The starting design was a 123-residue nanobody that lay across the strands of ferrous iron transport protein A from Synechococcaceae, with its CDR3 reaching a neighbouring helix.

Target sequence: MNLADAPLDQPLELLSLPSRPSLGNRLRAMGVKPGCHLVVVRRGRPGGILHLRMGLLDFMLRRGDAAQMEALPLSPTPGEDPPGTGGRPSPRPG

Starting nanobody: QVQLQESGGGLVQPGGSLRLSCAASGFTSDEATSSWVRQAPGEGREWVSDIEWDSGDTFYADSVKGRFTIARDNVKNTLYLLMDSLKSDDTAVYYCARAEWIGGGDVAVEAHWGQGTQVTVSS

The predicted pose of the binder on its target:
């Protein structure tokens, strides 16, 4: 999901940074990079603030820039298996 | 360095009203978003309201829409929260916060927070 539409207070893993190199480089210099864990603390009007927290760091982005950042919830939906290969034995003739 | 000081909290009966103030001192930026945030006992912080300092645009959490009003005074550099129709669920420490934008308005890394003011709504 994009970060600008993520649920508030939901722990997330960041997957990508904005495409604009100057902003992406600034975020990396702050330690904000793919794989980091963050939450959306609050969301303002369109074009307004998106307040993010990564550990002890609070920082803010405009919602338009945050919409270019993909993120996933840290926990899958309860009761569902994660996607992937679990290997299930097939019965074999003989 | 901007410093924020909340005041105006207190004990009030359900259905009552309070007005919180947040005075800013020190150098402040014209490009800022100011906010009220609250924390109830045993809970995380809940965003209450935003105001864009430059435009005056306001936003409210659904839990307070129609009951709370955020306002600013540019001359006094003071943020207000007018709270009406208070309920016991509004009991919390209320904080004001200010984000000052940098880099042409694309990132804010200095989030200023006050020390908070206690609001208690008891029947």

All structures were predicted, and every effect came from comparing modelled interfaces rather than from measurement. Residues were numbered sequentially along each chain, not by an antibody scheme.

In CDR3, A108 paired its backbone with that of target M60, whose side chain was surrounded by binder residues including A99 and W101. Binder D106 and E52 formed salt bridges with target arginines. Each variant was made from the best design so far, termed the parent.

Substituting T to I at position 58 and E to Y at position 110 raised predicted binding greatly, and both were carried forward. In CDR3, E110 had only grazed target M60, whereas tyrosine lay against target H51, D58 and M60 in a shifted pose. Binder position 58 made no lasting contact either way. Exchanging an acid near target D58 for an aromatic ring plausibly helped, although neither substitution was tested alone.

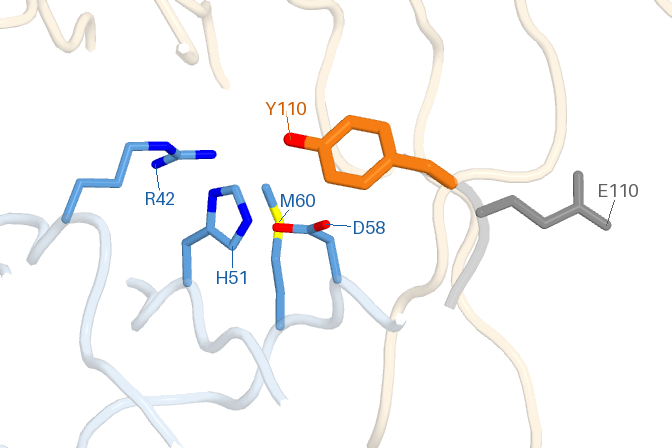
E to Y at position 110 beside target R42, H51, D58 and M60, with the old side chain gray, the new orange and the target blue. Here and below, any dashes link polar atoms that lie close in one sampled model; some don't hold up in repeat predictions, and the text doesn't count them.

Relative to the parent, D to I at position 50 with A to L at position 108 gave a poorer predicted binder. In CDR2, isoleucine still touched target R42 but could not reproduce the aspartate's salt bridge. Leucine kept the backbone pairing with target M60 and found no new partner.

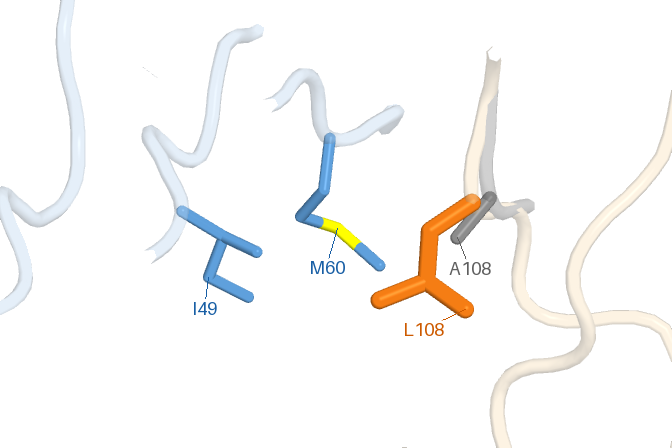
A to L at position 108, near target I49 and M60.

Taken together, D to N at position 50 and A to L at position 108 appeared to disfavor modelled binding. Asparagine preserved roughly the aspartate's shape but not its charge, and the salt bridge to target R42 again disappeared. That loss could not be separated from the leucine's added bulk.

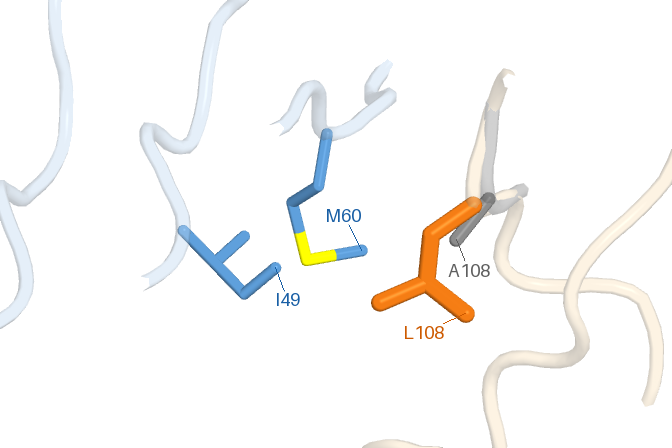
A to L at position 108, with target I49 and M60.

With F to D at position 59 and A to I at position 99, predicted binding went down. The CDR2 phenylalanine had rested on target R42, while aspartate merely brushed target R43 and G44. Isoleucine met target M60 as alanine had, and framework W47 moved from target H51 and D58 to R42.

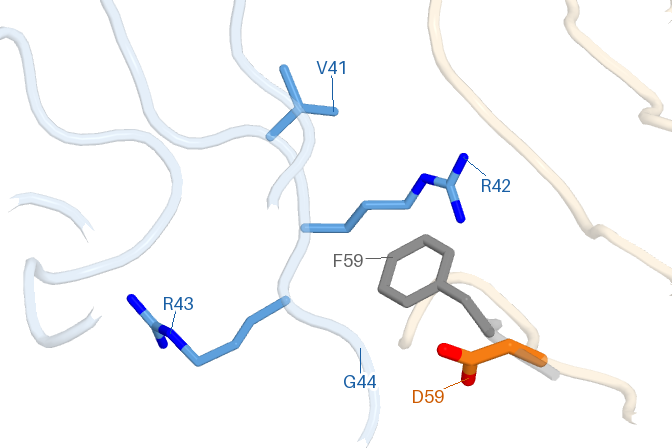
F to D at position 59, beside target V41, R42, R43 and G44.

Compared with the parent, D to E at position 50 with A to I at position 108 made a far poorer predicted binder. The complex could not be placed reliably, so no contacts were available to explain the result.

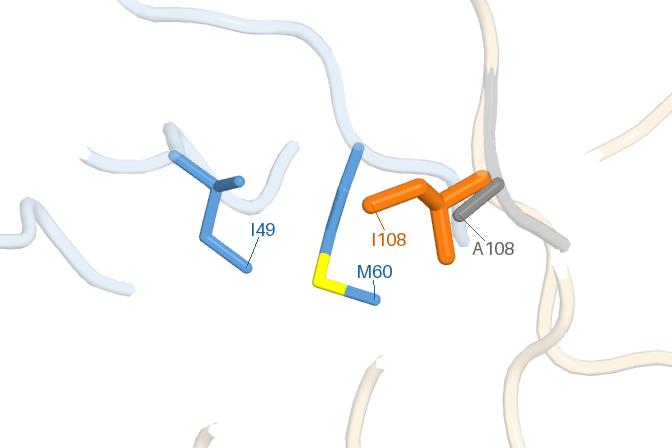
A to I at position 108, near target I49 and M60.

As a pair, A to P at position 32 and T to L at position 33 appeared to favor predicted binding, and this variant became the parent. In CDR1, proline reached target I49, while leucine extended the threonine's contact with target M60 to R42 and I49. Binder E52 also gained a hydrogen bond to the backbone of target I49. Either the packing or that bond may have contributed.

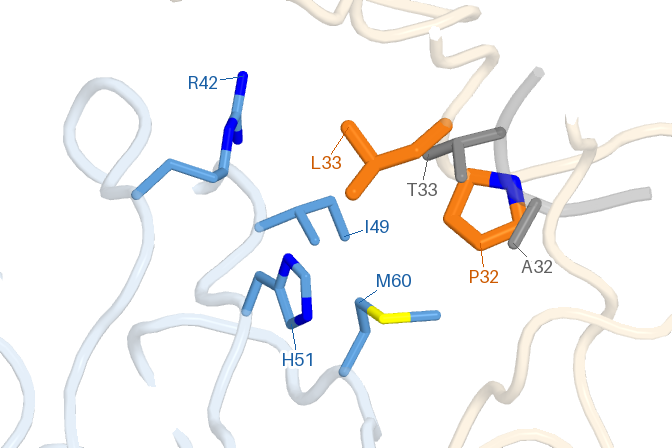
A to P at position 32 and T to L at position 33, with target R42, I49, H51 and M60.

On substituting L to S at position 33 and E to R at position 100, computed binding rose, and both were retained. Serine gave up the leucine's packing and only skimmed target R42, and position 100 had no stable contact before or after. Binder W47 gained target V41 and R42, and binder F59 gained target G44, but other contacts were lost, leaving the improvement without a clear explanation.

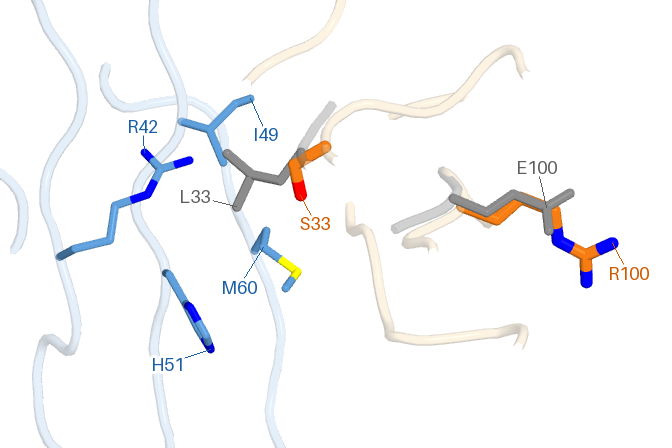
L to S at position 33 and E to R at position 100, with target R42, I49, H51 and M60.

Against this parent, A to F at position 108 produced a much poorer predicted binder. The backbone pairing with target M60 survived and the ring reached target I49, but binder A99, E52 and F59 each lost packing. A large side chain here probably disturbed the surrounding fit, consistent with the variants carrying leucine or isoleucine.

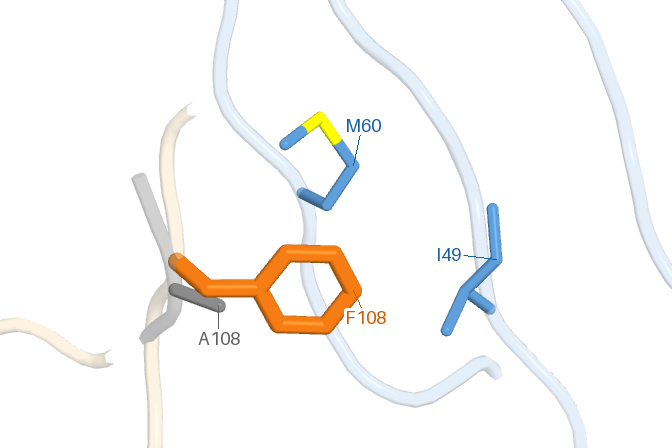
A to F at position 108, beside target I49 and M60.

Taken on its own, D to W at position 50 appeared to disfavor predicted binding. Tryptophan lay against target R42 and H51, but the salt bridge was gone and binder W47 left target V41 and R42. Extra surface seemingly did not compensate for the missing charge pair.

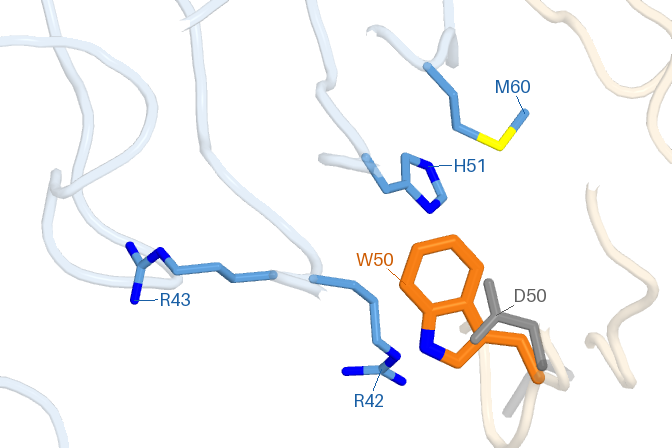
D to W at position 50, among target R42, R43, H51 and M60.

When Y was changed to F at position 110, predicted binding fell sharply. The ring still met target H51, D58 and M60, so its own contacts did not explain the cost of removing the hydroxyl. The effect may have been indirect, since binder W47 and E52 stopped packing against target R42, and E52 lost its hydrogen bond to target I49.

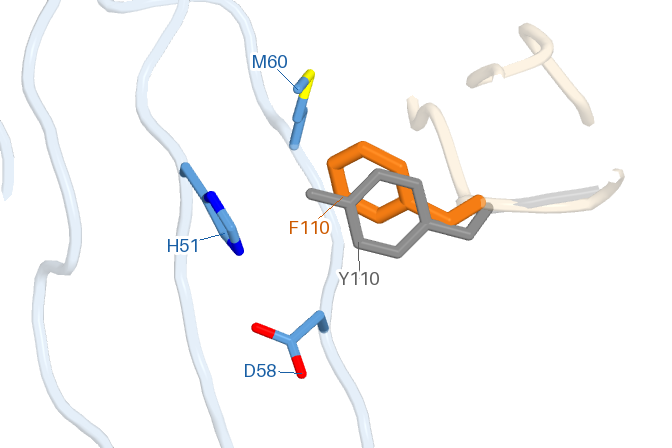
Y to F at position 110, with target H51, D58 and M60.

Relative to the parent, G to Q at position 105 with Y to L at position 110 yielded a weaker predicted binder. Glutamine kept the glycine's backbone hydrogen bond to target R62. Leucine gained a backbone pairing with target D58 but no longer reached target H51, suggesting that it covered this patch less well.

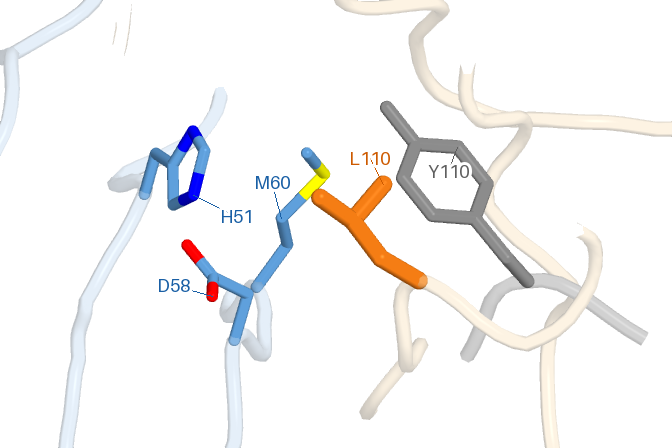
Y to L at position 110, with target H51, D58 and M60.

By itself, F to D at position 59 appeared to disfavor modelled binding strongly. Aspartate stayed against target R42 without forming a salt bridge, and contact with target G44 was lost. Despite the nearby arginine, the site seemed to prefer a broad ring to a negative charge.

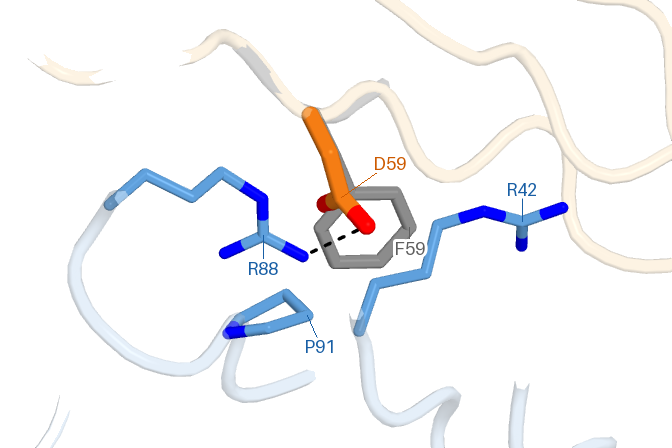
F to D at position 59, with the old binder overlaid on the new pose and target R42, R88 and P91 drawn.

With G to Y at position 105 and Y to K at position 110, expected binding dropped steeply. The pose shifted, and tyrosine only grazed target R62, losing the glycine's backbone hydrogen bond. Lysine retained target H51, D58 and M60 and added a backbone pairing with D58, though no salt bridge. Either substitution could have been responsible.

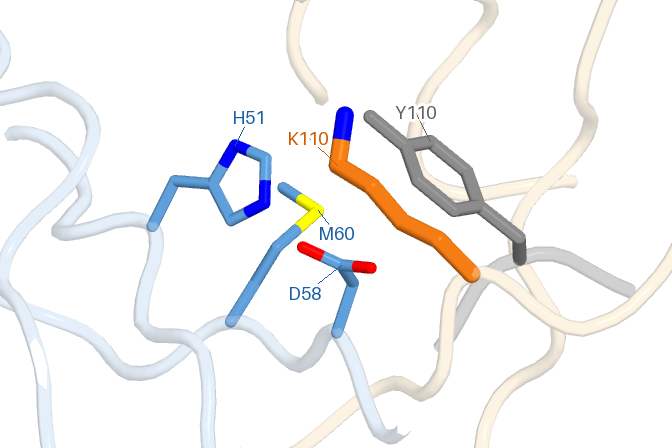
Y to K at position 110, with target H51, D58 and M60.

Compared with the parent, D to S at position 50 with W to Q at position 101 made a far weaker predicted binder. Serine replaced the salt bridge to target R42 with a hydrogen bond. Tryptophan had lain against target I49 and R62, whereas glutamine held no lasting contact, and the pose shifted. Both losses plausibly mattered.

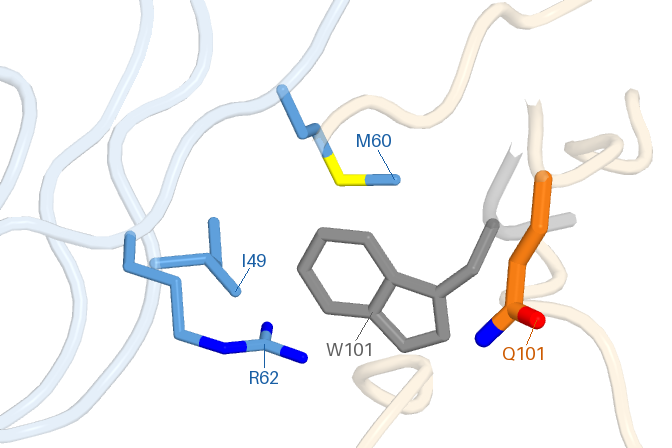
W to Q at position 101, near target I49, M60 and R62.

Taken alone, P to A at position 32 appeared to favor predicted binding, and this return to the starting residue was kept. Proline no longer touched the target consistently in the parent, and alanine only brushed target I49. These contacts scarcely explained the gain, but a residue acquired in a successful pair had proved dispensable.

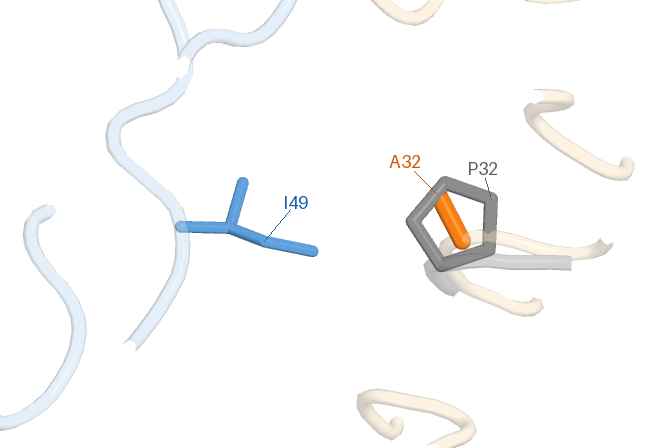
P to A at position 32, near target I49.

After substitution of D to G at position 106 and Y to F at position 110, predicted binding declined. Aspartate had formed salt bridges with target R20 and R26 and rested on target L23, while glycine made only glancing contacts. Phenylalanine kept the tyrosine's partners but had already been unfavorable alone, so the glycine's share remained uncertain.

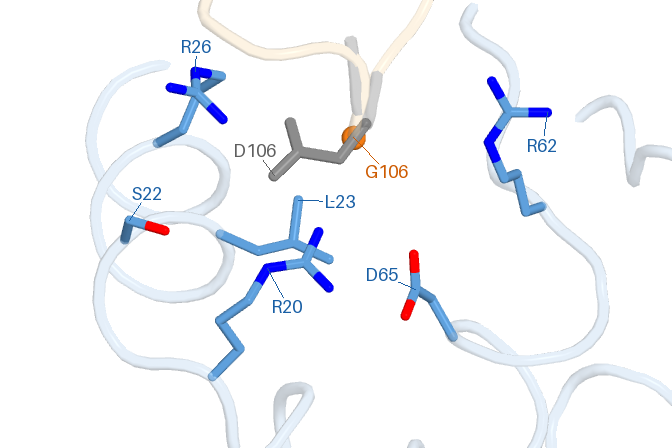
D to G at position 106, among target R20, S22, L23, R26, R62 and D65.

The best design overall carried T to S at position 33, T to I at position 58, E to R at position 100 and E to Y at position 110. Its interface was modelled with confidence, and it was predicted to bind far better than the start.

Final nanobody: QVQLQESGGGLVQPGGSLRLSCAASGFTSDEASSSWVRQAPGEGREWVSDIEWDSGDIFYADSVKGRFTIARDNVKNTLYLLMDSLKSDDTAVYYCARARWIGGGDVAVYAHWGQGTQVTVSS

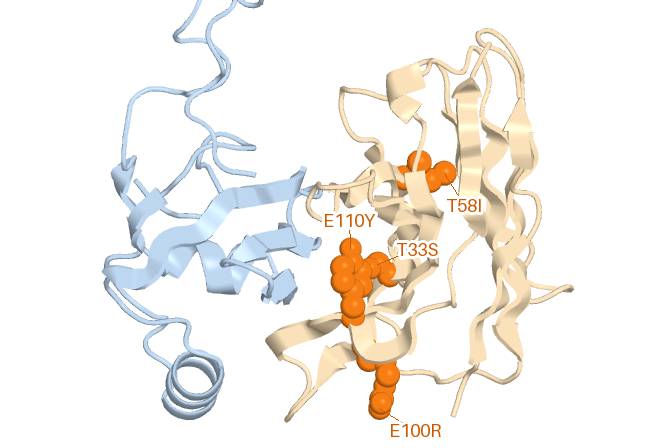
The final complex, with the target pale blue, the binder pale orange and side chains differing from the start as orange spheres.

Overall, the predictions favored aromatic binder residues over the target's strands: tyrosine specifically at 110 against target H51, D58 and M60, phenylalanine at 59 against target R42 and G44, and probably tryptophan at 101 against target I49 and R62. They also favored aspartate at 50, paired with target R42, and a small alanine at 108, where the backbones met. Binder W47 and V107 supplied further packing, and binder E52, D57 and D106 paired with target arginines, although none was varied alone. The changes to avoid, on these predictions, were added bulk at 108, loss of the charge at 50, an aspartate at 59 and replacement of the tyrosine at 110, even by phenylalanine.